How does a small protein hold on to a surface crowded with charge? The site on our target, a DUF6036 domain-containing protein from Actinomycetes, presented aspartates, glutamates and arginines, with a few nonpolar side chains among them. Water solvates charged groups very well, so a binder that covers them has to repay the cost of pushing that water aside.

The target sequence was: MTRQQLAHLLRRACAVVGDVDVLVLGSQSILGSFDENELPPQATASQEADIAFVNDPARDKADHVDVAIGEMSDFHRSNGVYAEGVHIDTAILPNGWRDRLVSWTVESSRPAKPRFLEPHDLAVAKLAAGREKDKAFVAALIRSGLLDVGVIQARVLLLPEETDPRIGQRIAAWLNYYGAGNHSS

We began with this 66-residue minibinder: LNPKERTFYGGMIMLKILFKRFVDEMREEVGLTADEAVKLLDAFDEIKNKIVSDFDKKMAEEKALQ

Backbone model:
């Protein structure tokens, strides 16, 4: 999606939930760091923005997002984009990711104060999920020079101790294989 | 949208909300890994998309007969 589409969605999410501290996860978190014109097509293809709130232990805020602006909502039909309400704890993220969050200056998102994953933390979360579309997303950003493989490798070492060790091993194997020149374009 | 369509799409929205809560509870109750939870949510979305596609096709056929 575009930054303007995401800004409109974030403003509505803020209004529906009554919380300005909106956290963007998933692929469209990349729009916090880059304009859509700087990004490869694989990075902007999604109509979905994954949205979380720091204070949502009962998932009430996430559910309100799904009803009001989720997939198949009237908002989705009118705007061609939608949100998915997610819980912060469902993402596999490197330690220190909260301190690396990115803000943006897009005025049309006000009064929302959105935060976005730093691009290399986003890459680790995508590779931890490990779907072919997630790998294609990360590969496209690396090929475009927007991600550094060495920084991704360093962030994998920051995965929480309780993380399944197979996740880190799989990411490391994929990064080594990608460095051998086998990637999607 | 007609009342049949609104009921169907509203039901699918609620079903997804409830399924996501169910998967989250299963992580604690039966010890689902993050990978297993992702697979369940992906499988749910694939099945949901097929059901929605079939419904949309049926609605288009009904409207064409009128």
């Amino acid at each position: 999606m575009t930054r303007q589409q995401l800004a409109h969605l974030l403003r509505r999410a803020c209004a529906v939930v009554g919380d300005v501290d909106v956290l963007v996860l998933g692929s469209q978190s990349i729009l916090g760091s880059f304009d859509e014109n700087e990004l490869p097509p694989q990075a902007t293809a999604s109509q979905e923005a994954d949205i979380a709130f720091v204070n949502d232990p009962a998932r009430d805020k996430a559910d309100h997002v799904d009803v009001a602006i989720g997939e198949m909502s009237d908002f989705h039909r009118s705007n061609g984009v939608y949100a998915e309400g997610v819980h912060i704890d469902t993402a596999i993220l490197p330690n220190g990711w909260r301190d690396r969050l990115v803000s943006w200056t897009v005025e049309s998102s006000r009064p929302a104060k959105p935060r976005f994953l730093e691009p290399h933390d986003l890459a680790v979360a995508k590779l931890a999920a490990g779907r072919e579309k997630d790998k294609a997303f990360v590969a496209a950003l690396i090929r475009s020079g927007l991600l550094d493989v060495g920084v991704i490798q360093a962030r994998v070492l920051l995965l929480p101790e309780e993380t399944d060790p197979r996740i880190g091993q799989r990411i490391a194997a994929w990064l080594n294989y990608y460095g051998a020149g086998n990637h999607s374009s | 949208l007609n009342p049949k369509e609104r009921t169907f799409y509203g039901g699918m929205i609620m079903l997804k909300i409830l399924f996501k809560r169910f998967v989250d509870e299963m992580r604690e109750e039966v010890g689902l890994t993050a990978d297993e939870a992702v697979k369940l949510l992906d499988a749910f979305d694939e099945i949901k998309n097929k059901i929605v596609s079939d419904f949309d096709k049926k609605m288009a056929e009904e409207k064409a007969l009128q």

Every structure and every effect on binding described here was predicted by computation, not measured.

In the starting model, the binder's first helix ran along an acidic stretch of the target. Its Arg6, Lys16, Lys20 and Arg21 met target carboxylates, while its Met12 and Ile13 rested against target Met72. The second helix reached target Glu71, Ile92 and Arg131. A script chose the substitutions, always making them on the current lead, the best design up to that point.

The first candidate carried A34F and A60E, and its predicted binding was much weaker. Both positions lay on the binder's second helix, where Ala34 had sat against target Ile92 and Ala60 had no regular partner. No reliable model of the complex emerged, so we could not tell whether the trouble came from the aromatic ring, the added charge or the combination.

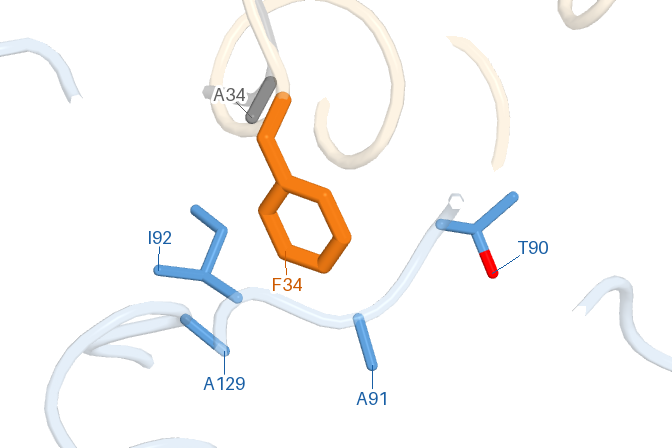
A34F is laid onto the earlier design's pose near target Thr90, Ala91, Ile92 and Ala129, with the old side chain in gray, the new one in orange and target residues in blue. The close-ups each come from a single predicted structure, whose polar contacts are dashed; the discussion ignores those that don't recur across predictions.

Next came R6K with K48I, a pair predicted to impair binding severely. Binder Arg6, on the first helix, had formed a salt bridge with target Asp74, and Lys48, on the second, with target Glu71. Lysine keeps arginine's charge with less reach, whereas isoleucine offers a carboxylate nothing. Lost charge pairing was a plausible cause, though the candidate could not be placed on the target with confidence.

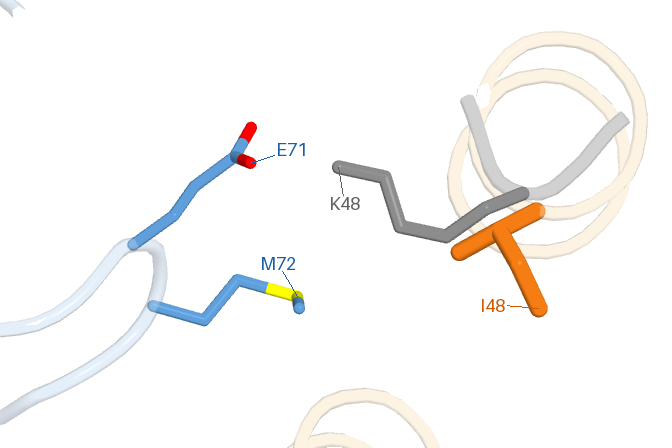
K48I is overlaid on the earlier design's pose, beside target Glu71 and Met72.

With K20L and V52E, predicted binding was again far weaker. Lys20, on the binder's first helix, had bridged target Asp66 and Glu84 and donated a hydrogen bond to the backbone of Gly85. Leucine can do none of this. On the second helix, Val52 had only grazed target Met72, and glutamate there added negative charge near an acidic region. Either could have hurt, and the binding geometry was left uncertain.

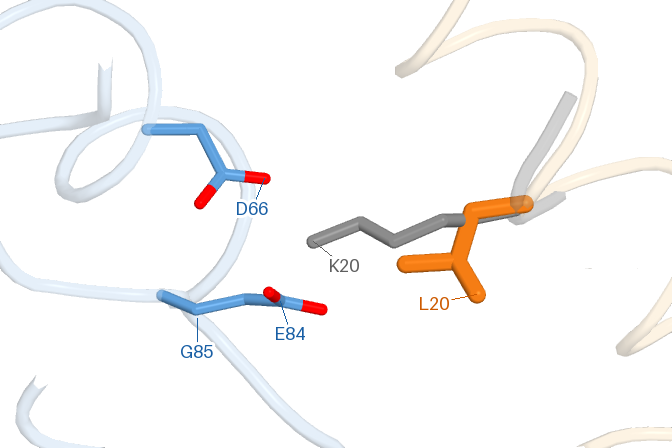
K20L is superimposed on the earlier design's pose, with target Asp66, Glu84 and Gly85.

M14Q and R27G, both on the first helix, left predicted binding about the same. Binder Met14 had brushed target Val67, and glutamine did likewise. Binder Arg27 had lightly touched target Asp89 and Thr90, and glycine let that contact go. Notice that this arginine lay near an aspartate without forming a salt bridge, which may be why it was so little missed. The starting design remained the current lead.

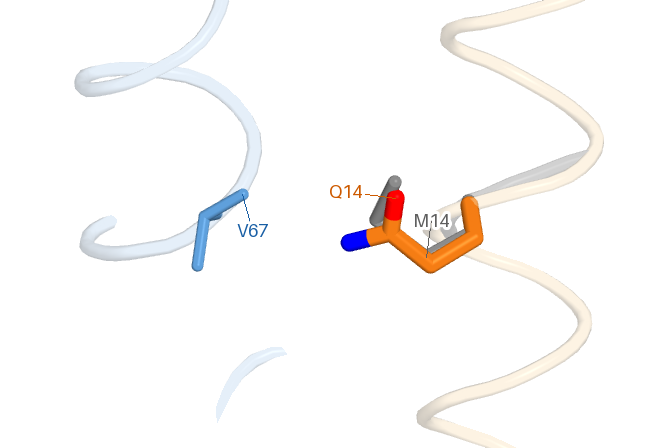
M14Q is shown next to target Val67.

The combination of M14L and R21K also made little difference to predicted binding. Leucine at binder position 14 gave up the faint contact with target Val67. Farther along the first helix, Arg21 had paired with target Asp60 and Asp63, while lysine held only Asp63. An ammonium group spans neighbouring carboxylates less easily than a broad guanidinium, but the remaining pairing apparently sufficed. Neither substitution was kept.

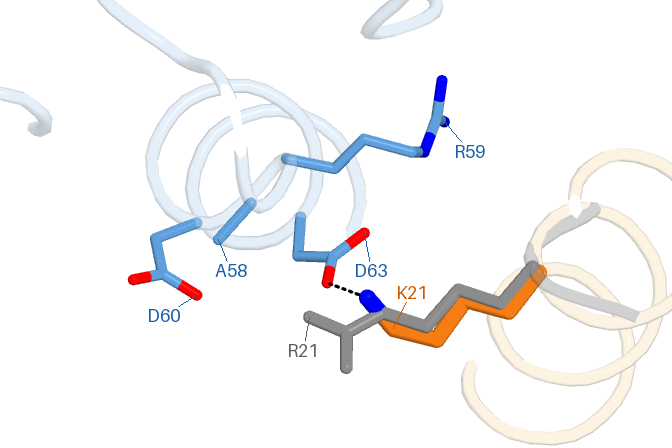
R21K appears with target Ala58, Arg59, Asp60 and Asp63.

Y9I together with R27S was predicted to impair binding. On the binder's first helix, Tyr9 had skimmed target Met72 and Arg77, whereas isoleucine settled against Met72 alone. Serine at position 27 lost the light touch on target Asp89 and Thr90. Since glycine had been tolerated there, suspicion fell more on the missing tyrosine, but the contacts did not really explain the decline.

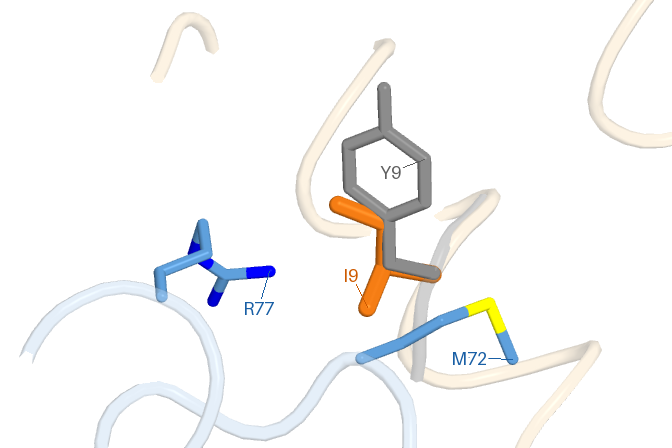
Y9I is drawn alongside target Met72 and Arg77.

The next candidate put D35E and V38E on the second helix, and predicted binding was stronger. Binder Val38 had hardly reached target Arg131, but glutamate formed a salt bridge with it. Binder Asp35 had been in marginal contact with target Ala128, Ile167 and Arg170, and the longer glutamate ended up near the like charge of target Asp164. The likeliest reading was that the new salt bridge outweighed that repulsion. This candidate became the current lead, with both substitutions carried forward.

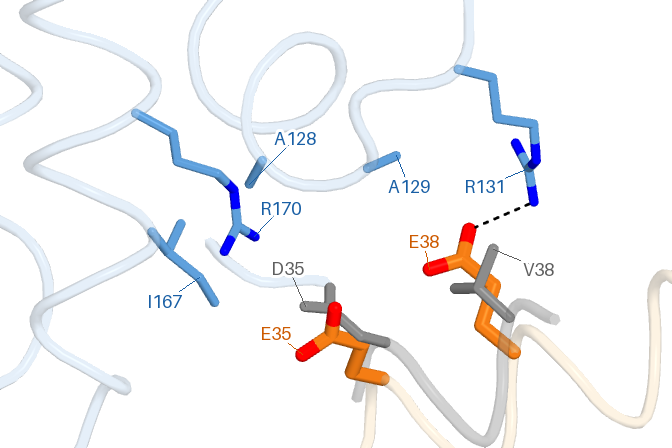
D35E and V38E are shown with target Ala128, Ala129, Arg131, Ile167 and Arg170.

On that background, I17K and D24E made predicted binding much weaker. In the first helix, Ile17 had lain against target Asp63 and Asp66, while Asp24 had packed and paired with target Arg59 and hydrogen-bonded to His87. You might expect a lysine to welcome those aspartates, yet no dependable bound arrangement was found. Perhaps the position needed isoleucine's shape more than a charge, although the longer acid at 24 could have contributed.

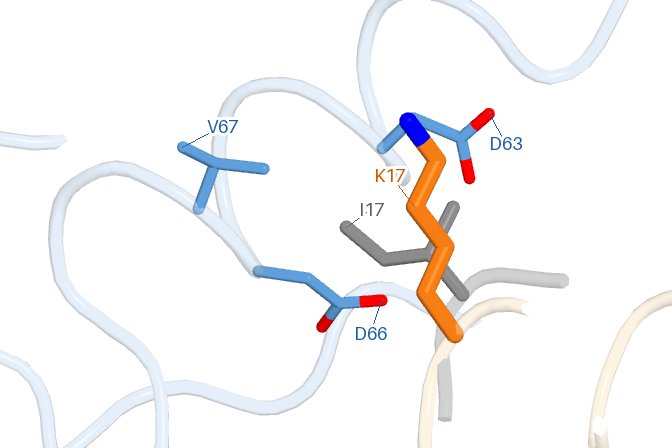
I17K is seen among target Asp63, Asp66 and Val67.

When D24E came with E38L instead, predicted binding was essentially unchanged. Binder Glu24 lost the hold on target Arg59 and His87 and merely brushed Thr90. Binder Leu38 traded the salt bridge to target Arg131 for nonpolar contact with Ala129, and elsewhere binder Tyr9 came away from target Arg77. The new packing may have offset these losses. The candidate was set aside, but it suggested that I17K had been the larger problem in the preceding pair.

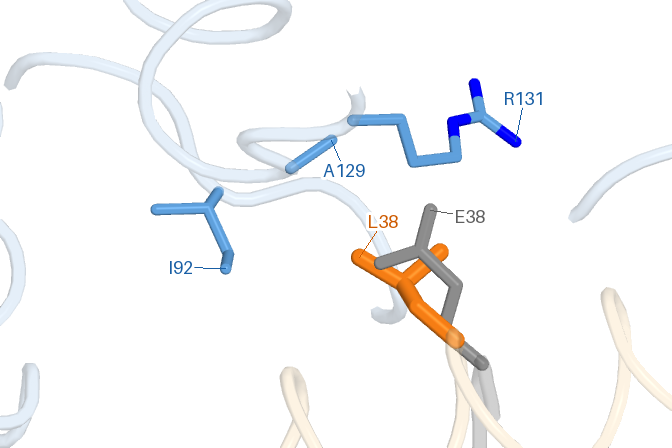
E38L is displayed with target Ile92, Ala129 and Arg131.

I17V and R21H, both in the first helix, were predicted to impair binding greatly. The smaller valine kept contact with target Asp63 but no longer met Asp66. Histidine, mostly uncharged at neutral pH, lay against target Arg59 and Asp63 and hydrogen-bonded to the latter, but arginine's salt bridges to Asp60 and Asp63 were gone. The disturbance also spread: binder Lys16 lost target Glu71, binder Lys20 leaned onto target Arg59, and binder Asp45 approached the like charge of target Glu84. Together, the substitutions seemed to have unsettled the wider charge network.

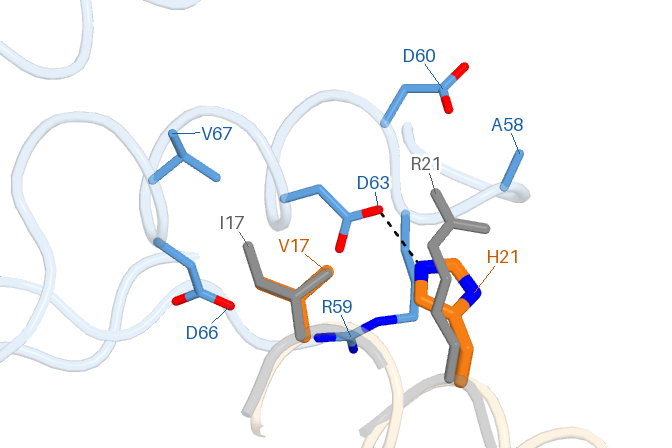
R21H and I17V are shown with target Ala58, Arg59, Asp60, Asp63, Asp66 and Val67.

Predicted binding was also far weaker for K16H with R27L. Lys16, on the binder's first helix, had linked target Glu71 and Glu84, a job for which histidine is short and too weakly basic. Binder Arg27 had only skirted target Asp89 and Thr90. That made the loss of lysine the more probable cause, though there was no trustworthy complex to inspect.

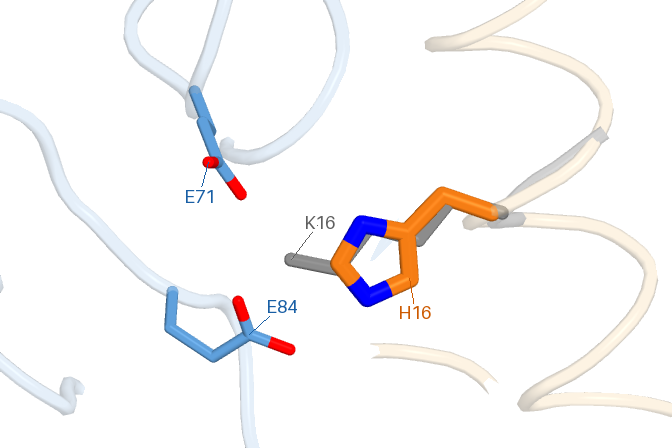
K16H is placed on the earlier design's pose, near target Glu71 and Glu84.

A candidate bearing D24Q and D54E showed no appreciable change in predicted binding. Glutamine at binder position 24 still rested on target Arg59, but without the salt bridge or the hydrogen bond to target His87. Position 54, on the second helix, made no lasting contact with either acid in place. The negative charge at 24 therefore looked dispensable, and the current lead stayed as it was.

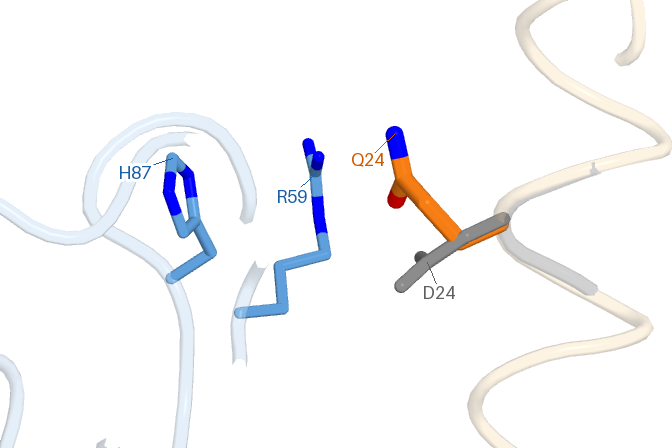
D24Q is pictured beside target Arg59 and His87.

L1F and E38P gave weaker predicted binding. In the binder's N-terminal loop, phenylalanine lay against target Arg77 just as leucine had. Proline at 38 kept only a glancing contact with target Arg131 in place of the salt bridge, and, lacking a backbone NH, it may also have strained the second helix. Binder Ile13 gained contact with target Val67, but binder Arg6 lost its pairing with target Asp74, so the cost could have arisen in either region.

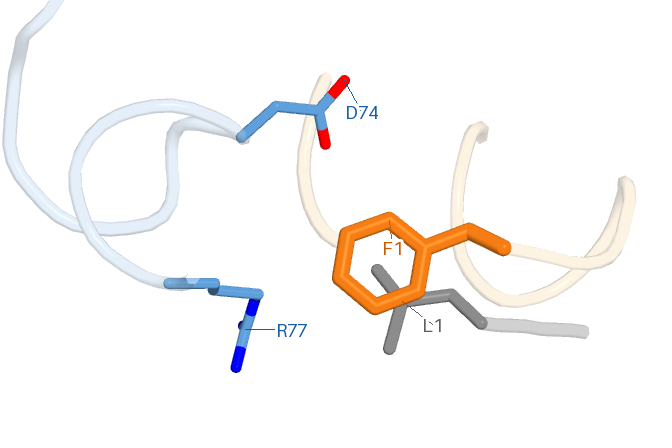
L1F is shown near target Asp74 and Arg77.

Then came A34F with E35D, which was predicted to improve binding. In the current lead, Ala34 had scarcely touched target Thr90. Phenylalanine reached across a nonpolar patch made of target Ile92, Ala128, Ala129 and Ile167. Next door, the restored aspartate escaped the like charge of target Asp164 and formed a salt bridge with Arg170. Binder Ile13 and Asp42 also gained packing against target Val67 and Arg131, respectively. Both substitutions plausibly helped, and both entered the current lead. Recall that A34F had fared badly alongside A60E. The ring itself was evidently acceptable, so the difference probably lay in that partner or in the support now supplied by binder Glu38.

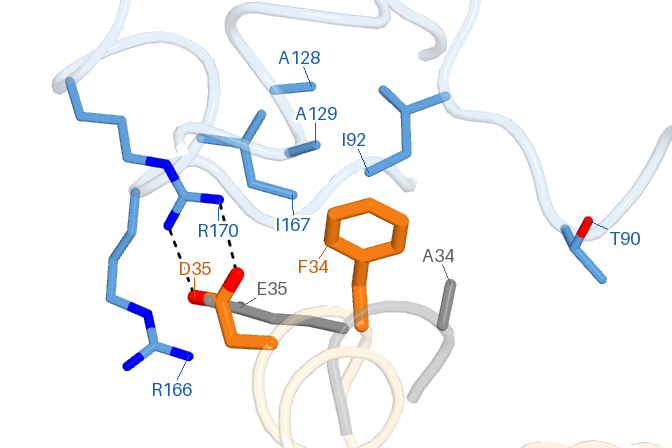
A34F and E35D are drawn with target Thr90, Ile92, Ala128, Ala129, Arg166, Ile167 and Arg170.

Adding E38V and D45E to that design made predicted binding much weaker. Valine removed the carboxylate that had paired with target Arg131, while Asp45, also on the binder's second helix, had held no consistent contact. The bound geometry could not be settled. Because leucine had been tolerated at 38, charge was unlikely to be the whole story. Valine may have been too short to offer replacement packing, it suits helices less well, and D45E could not be excluded.

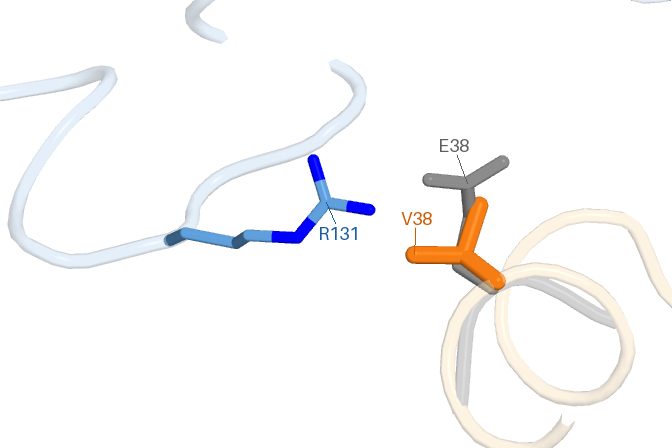
E38V is laid onto the earlier design's pose beside target Arg131.

The best design overall was therefore the candidate made with A34F and E35D. Since position 35 had returned to aspartate, it differed from the start only by A34F and V38E. Its predicted binding was far stronger than the starting design's, and its interface was modelled with confidence.

Its sequence was: LNPKERTFYGGMIMLKILFKRFVDEMREEVGLTFDEAEKLLDAFDEIKNKIVSDFDKKMAEEKALQ

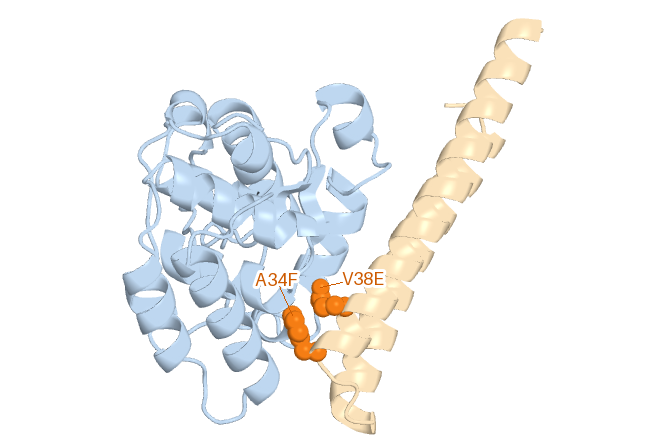
The whole final complex is shown with the target in pale blue, the binder in pale orange and the side chains that differ from the start as orange spheres.

So what did this target want from a binder? Substitutions came in pairs, so the lessons for single positions remained inferences. On the first helix, the predictions favored long, positively charged side chains facing the target's acids: Lys16 toward Glu71 and Glu84, Lys20 toward Asp66 and Glu84, and arginine or lysine at 21 toward Asp63. Binder Arg6 and Lys48 extended that pairing to target Asp74 and Glu71. Among these charges, the favored binder kept Ile17 for packing, with Tyr9, Met12 and Ile13 gathered around target Met72.

On the second helix, the predictions favored phenylalanine at 34 over the target's nonpolar patch, aspartate at 35 toward target Arg170, and glutamate at 38 joining Asp42 at target Arg131, with leucine a possible alternative at 38. Binder positions 14, 24, 27 and 54 each accepted some change. The things to avoid, by these predictions, were neutral replacements for the central basic residues, lysine at 17 merely because acids lay nearby, and proline or valine at 38.